We started from a nanobody of 118 residues, modelled against a largely helical face of a YgjP-like metallopeptidase domain-containing protein from the Parcubacteria group.

The starting design was: EVQLVESGGGLVQPGGSLTLSCAASGFAVSTAVMAWYRQAPGKKRELVAGISYGGITFYMDSVKGRFTISRDNAKNSVYLQMNSLRAEDTAVYYCAALRDGGKLRMYWGQGTLVTVSS

The target was: MNMKRRKRFCNSYKELAINFADNRIKYFNSFYNFKINRIAIKNTSTRWGSCSSKKNLNFNYKIIFLKPKLADYLIVHELCHLGELNHSKRFWALVKQTIPDYGIINKELRRIPVKNV

Folding the sequences together gives this model.
Amino acid sequence: MNMKRRKRFCNSYKELAINFADNRIKYFNSFYNFKINRIAIKNTSTRWGSCSSKKNLNFNYKIIFLKPKLADYLIVHELCHLGELNHSKRFWALVKQTIPDYGIINKELRRIPVKNV
Amino acid sequence: EVQLVESGGGLVQPGGSLTLSCAASGFAVSTAVMAWYRQAPGKKRELVAGISYGGITFYMDSVKGRFTISRDNAKNSVYLQMNSLRAEDTAVYYCAALRDGGKLRMYWGQGTLVTVSS
């Protein structure tokens, strides 16, 4: 019972992040139509996001502090892993469909480690 | 120190409109994720609307199309425009700021009561 209230306080910032991610995923997935099993928010010091073979998408809560282009790129990057798990030519072709300037955005993002945000 | 002061709550008829304001001090609203939460009697506090650092807005499904969150950096303020109000929108509305000033912390205002009743 009271576990939900403790999780609700911790979940206030997670709630903001999950709603942001869900909104952006719905927008971008209208172009891709991938099946998503689960979307979760993580608090790690090293990773912005991940995609598992079970179609689980994970995002660091700190994505809500990024500029719109950077946040959207992270969303699309993990979303496109549902189509291609490796960073192949095909993976980048998927990303390019909605983020044509992904190369420039990726360079900018590498200057912003998760721990520094 | 961080302070959030809400205003604009009151009694309004169903179908009416109301604008909530949140004046922030101690930080720039452009450097935080700003949000409105609400808590109805006997219910849990819930996210209503948010605006990210980069200006992306998001809303709970039941308010989409009726409520608009906006930010005015010059006035260091955040607003919630509420249109087509319904009885179920009756709640205390809280302004919230999520900031990372070394540790991630959520700041809350005192709340402002919105009552939708005929």

Every structure and every change in binding was computed, and none was measured. Numbering ran sequentially along each chain, without an antibody scheme.

The binder's CDR2 lay across the target's F20, with F58 also reaching target L16, N19 and N23. Binder V33 in CDR1 and L98 in CDR3 both met target L16 and F65, while the framework's Y37 and L47 leaned against that same L16.

The first trial changed G to Q at position 54, and the baseline, our best design so far, remained the better predicted binder. This CDR2 glycine had grazed target L66 and P68. With glutamine, the binder could not be placed reliably, so there were no new contacts to interpret.

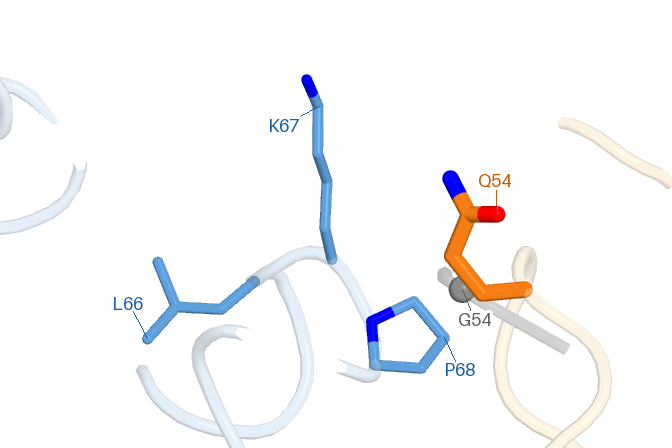
G to Q at position 54 near target L66, K67 and P68, with the old side chain gray, the new one orange and target residues blue. These views use one predicted model apiece and draw its polar contacts as dashes; a bond that most other predictions lack is treated as absent in the text.

Compared with the baseline, the binder carrying G to V at position 54 showed a loss of predicted affinity. Again its placement was uncertain. Since polar and hydrophobic replacements both lost, the loop may have needed glycine's small size or backbone freedom.

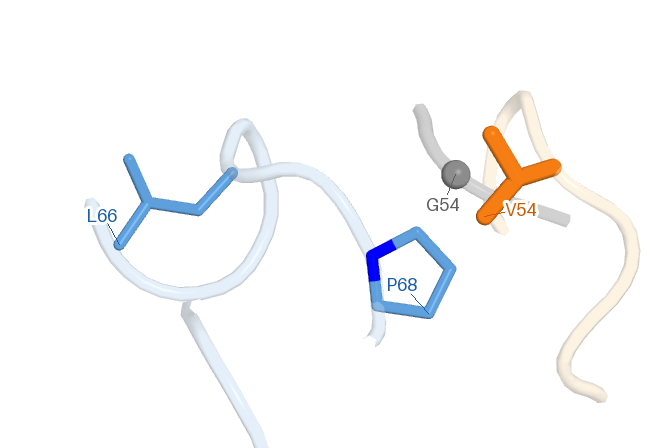
G to V at position 54, beside target L66 and P68.

Next came D to L at position 100, which far outperformed the baseline in predicted binding and was carried forward. Both side chains rested against target F65, but leucine probably suited the aromatic ring better, because burying a charge there means giving up favorable contact with water. Elsewhere, binder W108 picked up target F9, and binder L104 let go of F65.

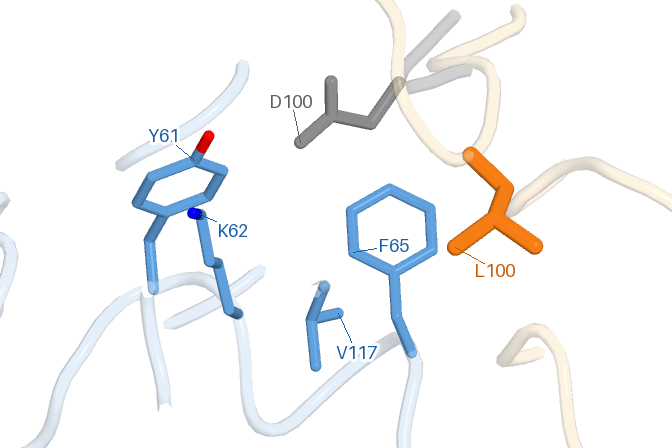
D to L at position 100, with target Y61, K62, F65 and V117.

The variant with G to P at position 102 was predicted to bind less tightly than the baseline. Neither residue kept a lasting contact with the target, so contacts offered no explanation. Proline may have restricted the shape of CDR3.

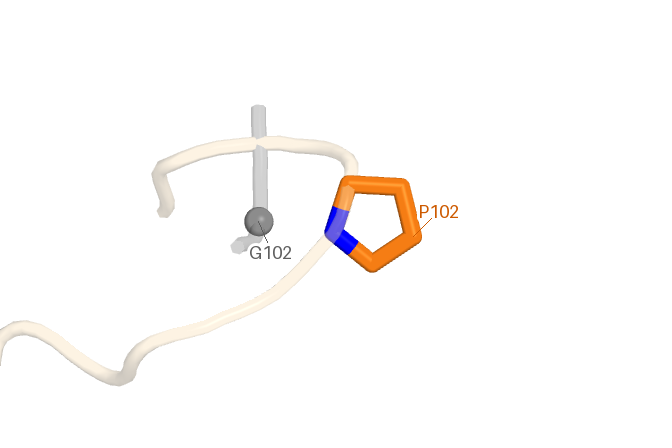
G to P at position 102, with no target residue close enough to draw.

With Y to V at position 53, the baseline was overtaken in predicted binding, and the edit stayed. Both residues touched target F65 and made a backbone-to-backbone hydrogen bond with target I64, so the large ring seemed dispensable. Binder S52 gained target I64, and binder L100 gained target V117. Meanwhile, hydrogen bonds from binder Y37 and L47 to target S12 and E15 disappeared, as did W108's contact with F9. Perhaps the smaller side chain let the loops settle closer.

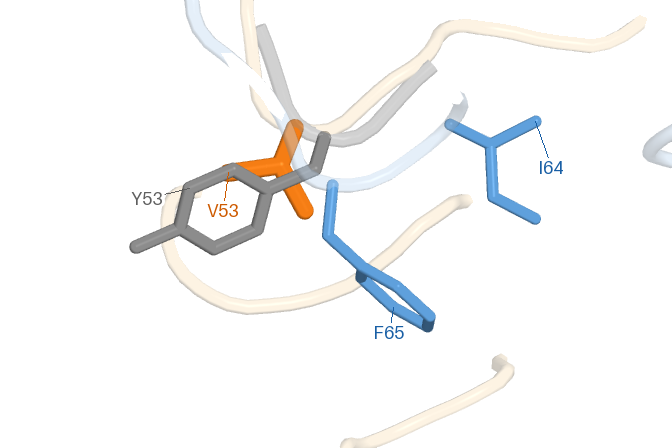
Y to V at position 53, against target I64 and F65.

Relative to that baseline, G to D at position 101 brought a gain in predicted affinity and was also kept. Neither residue engaged the target consistently, so the contacts left the gain unexplained. Replacing glycine might have steadied CDR3.

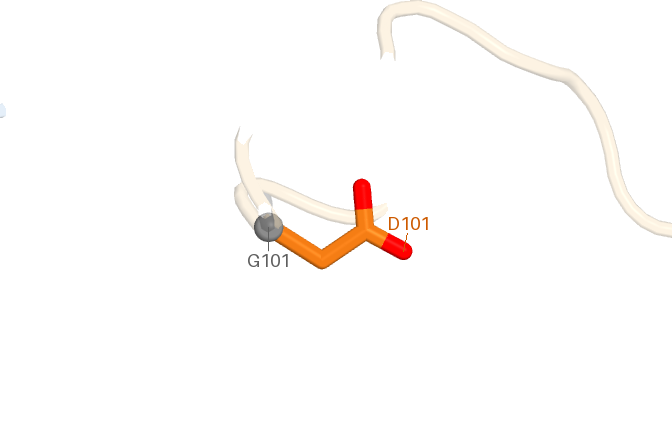
G to D at position 101, with no target residue within drawing range.

Changing L back to D at position 100 underperformed the baseline in predicted binding. Leucine had covered target F65 and V117, whereas aspartate only brushed target Y61, and binder Y37 stopped resting against target E15 and L16. This supported the idea of a hydrophobic patch poorly suited to a charge.

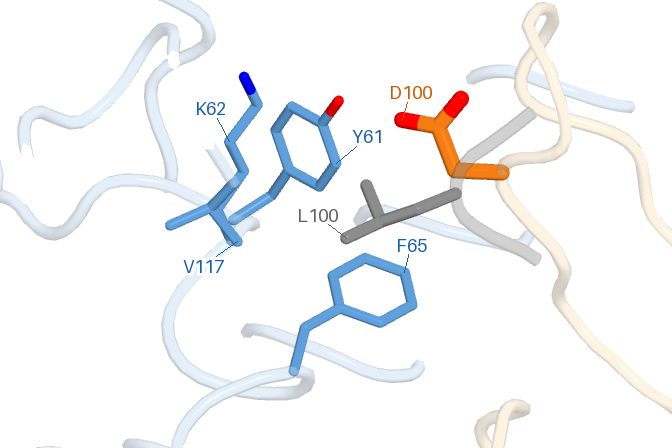
L to D at position 100, with target Y61, K62, F65 and V117.

The variant returning V to Y at position 53 was predicted to bind less tightly. The backbone bond to target I64 and the contact with target F65 both survived. Valine was thus preferred in both directions, although these contacts did not reveal why.

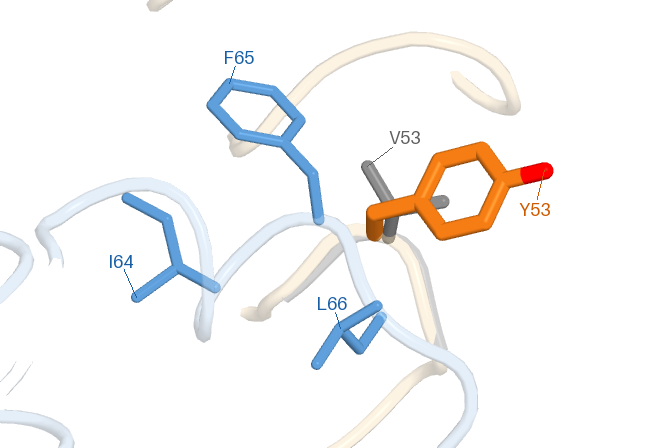
V to Y at position 53, near target I64, F65 and L66.

When we came to F to Q at position 58, the baseline was by far the better predicted binder. The ring had spanned target L16, N19, F20 and N23 along a helix. Glutamine retained N19 and F20 and hydrogen-bonded to the backbone of F20, but gave up L16 and N23, and binder Y37 also lost L16. The new bond apparently could not replace a broad nonpolar surface.

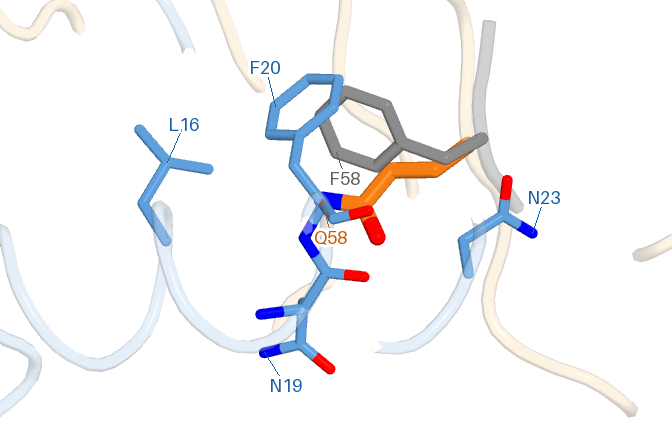
F to Q at position 58, against target L16, N19, F20 and N23.

Against the baseline, the binder carrying L to Y at position 100 showed a large loss of predicted affinity. Leucine's contacts with target F65 and V117 vanished, tyrosine found no stable partner, and binder Y37 lost target L16. Removing the charge was evidently not enough at this position; size and shape probably mattered too.

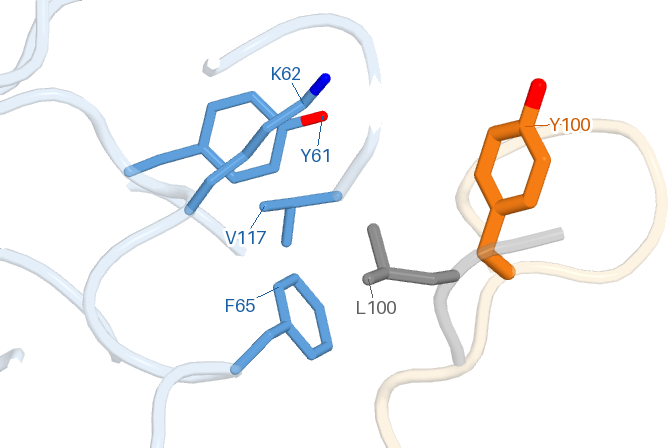
L to Y at position 100, with target Y61, K62, F65 and V117.

The edit A to L at position 35 fell far below the baseline in predicted binding. Alanine had made only glancing contact with target L16, and the leucine variant gave no trustworthy arrangement of the complex. There may have been too little room for a larger side chain.

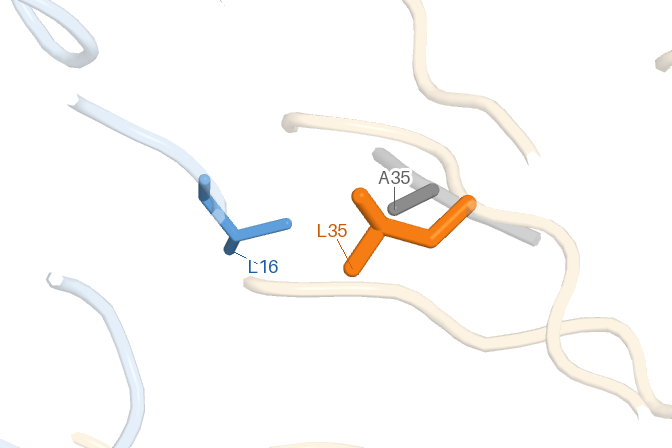
A to L at position 35, next to target L16.

The variant with L to F at position 104 was predicted to bind far less tightly. Phenylalanine kept this CDR3 position against target Y13 and Y61 and added target N43, while target L16 gained binder V33 and lost binder Y37. The bigger ring may have shifted how the binder sat, a reminder that an added contact need not mean a better fit.

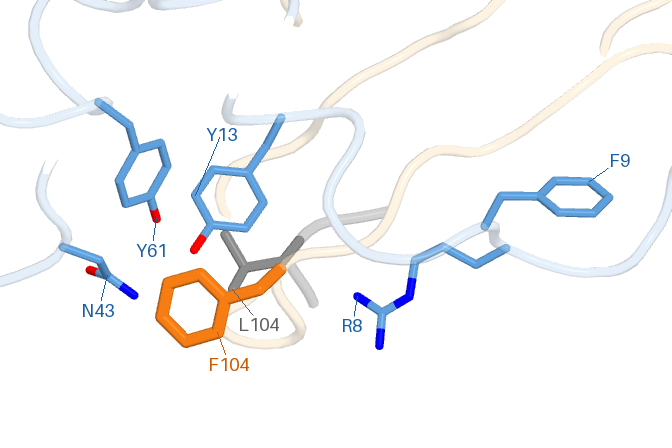
L to F at position 104, among target R8, F9, Y13, N43 and Y61.

After L to E at position 100, the baseline remained the better predicted binder. Glutamate held neither target F65 nor V117, and binder Y37 again slipped off target L16. Though longer than aspartate, it presumably brought the same unwelcome charge to a nonpolar patch.

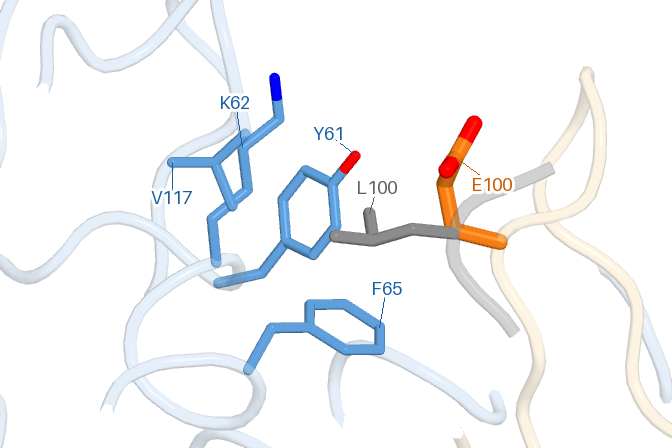
L to E at position 100, with target Y61, K62, F65 and V117.

In comparison with the baseline, F to T at position 58 caused a large drop in predicted affinity. Of the ring's target partners, threonine kept only F20. Binder Y37 lost target E15, hydrogen bond included, and L16. New contacts from binder V33 to target L16 and F20, and from binder L100 to target Y61, did not compensate. Threonine was probably too small to cover the helix.

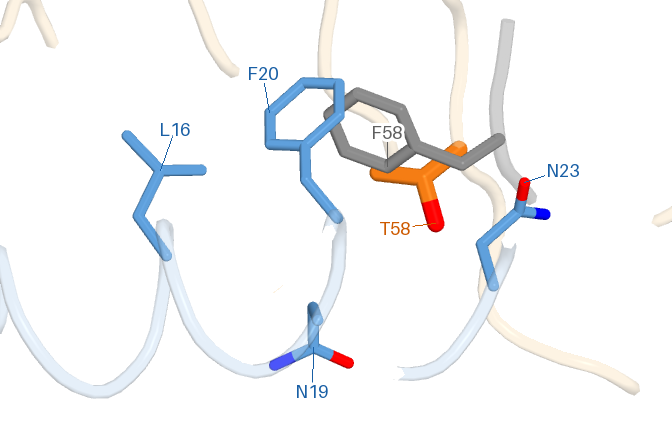
F to T at position 58, against target L16, N19, F20 and N23.

The neighboring edit, T to P at position 57, outperformed the baseline in predicted binding and was carried forward. Threonine had skimmed target N23, and proline itself made no persistent contact. Around it, however, binder I56 met target R24, binder M60 met target N19, and binder Y59 formed a backbone hydrogen bond to N23. Proline restricts the backbone, and here it may have held its neighbors in a useful shape.

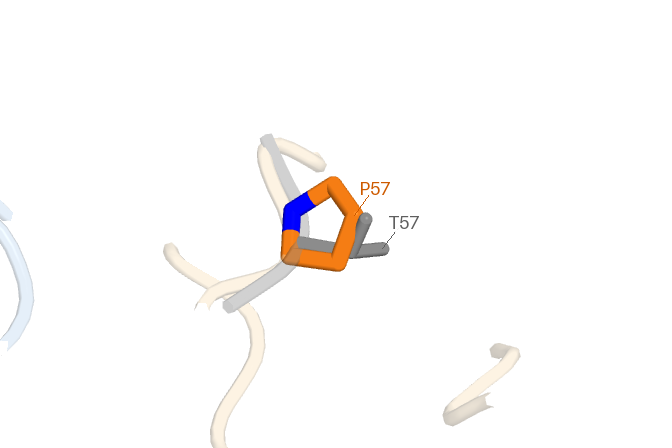
T to P at position 57, with no target residue near enough to show.

On this new baseline, the variant with G to V at position 54 was predicted to bind far less tightly. Glycine had lain lightly against target I64, L66, K67 and P68, and valine once more left the binder's placement unresolved. The intervening edits had apparently made no room for it.

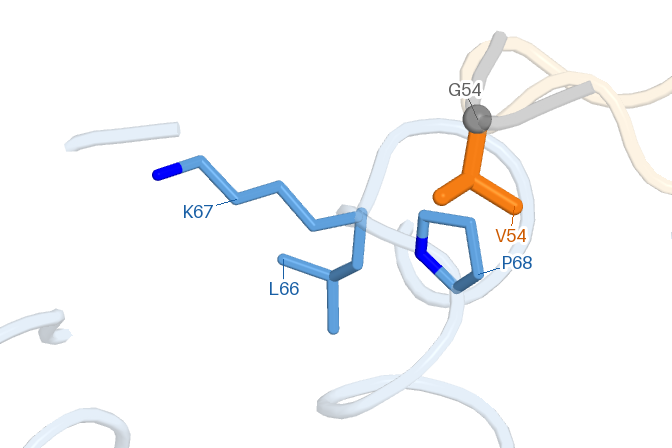
G to V at position 54, laid onto the earlier design's pose near target L66, K67 and P68.

With L to V at position 104, the baseline was roughly matched in predicted binding, and leucine stayed. Valine kept target Y13 but lost target Y61. Binder L100 gained target K62, while binder Y37 no longer nestled against target E15. The site seemed to tolerate shrinking much better than enlargement.

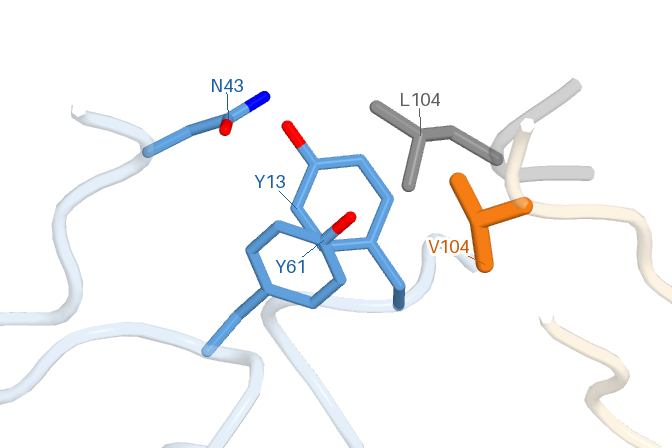
L to V at position 104, near target Y13, N43 and Y61.

Compared with the baseline, which now had proline next door, F to Q at position 58 again showed a large loss of predicted affinity. Glutamine touched target N19 and F20 and hydrogen-bonded to the backbone of target L16 and F20, but lost N23. The contacts that binder I56, Y59 and M60 had gained alongside proline also disappeared, suggesting that they depended on the ring.

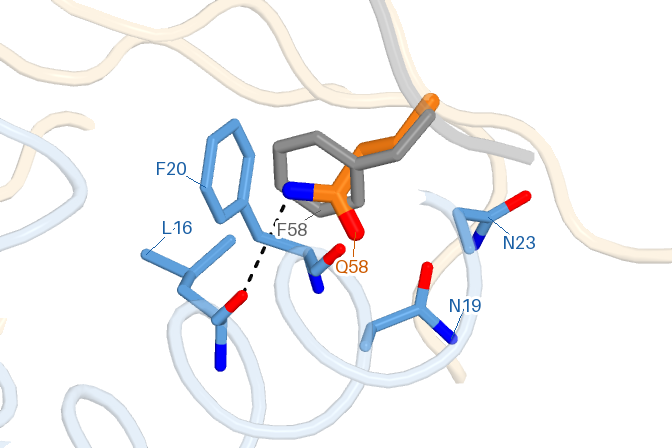
F to Q at position 58, with target L16, N19, F20 and N23.

The best design overall therefore carried Y to V at position 53, T to P at position 57, D to L at position 100 and G to D at position 101. It was predicted to bind far better than the start, and its interface was modelled with confidence.

Its sequence was: EVQLVESGGGLVQPGGSLTLSCAASGFAVSTAVMAWYRQAPGKKRELVAGISVGGIPFYMDSVKGRFTISRDNAKNSVYLQMNSLRAEDTAVYYCAALRLDGKLRMYWGQGTLVTVSS

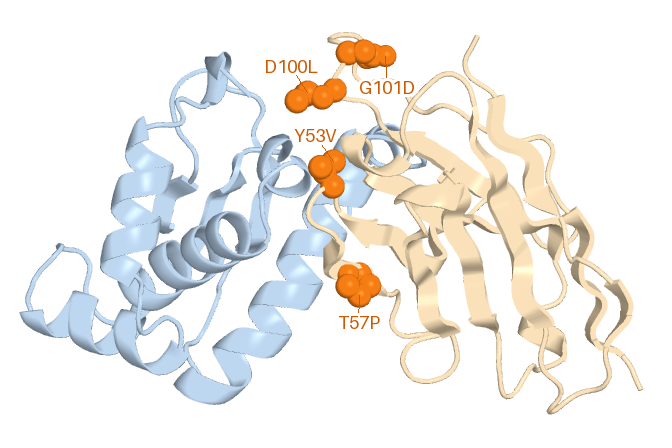
The whole final complex, with the target pale blue, the binder pale orange and side chains that differ from the start as orange spheres.

So what did this target want? The predictions favored well-fitted hydrophobic side chains: phenylalanine at binder position 58 across target L16, N19, F20 and N23, leucine at 100 against target F65 and V117, and leucine or valine at 104 beside target Y13. Binder V33, Y37, L47 and L98 supported that surface, and binder D61 formed a salt bridge with target K26, though none of these was varied.

In the binder's loops, the predictions favored valine at 53, with its backbone bond to target I64, along with glycine at 54, proline at 57 and aspartate at 101. They argued against larger residues at 35 and 54, proline at 102, acidic side chains or tyrosine at 100, phenylalanine at 104, and trading the ring at 58 for a polar side chain, even one that added hydrogen bonds.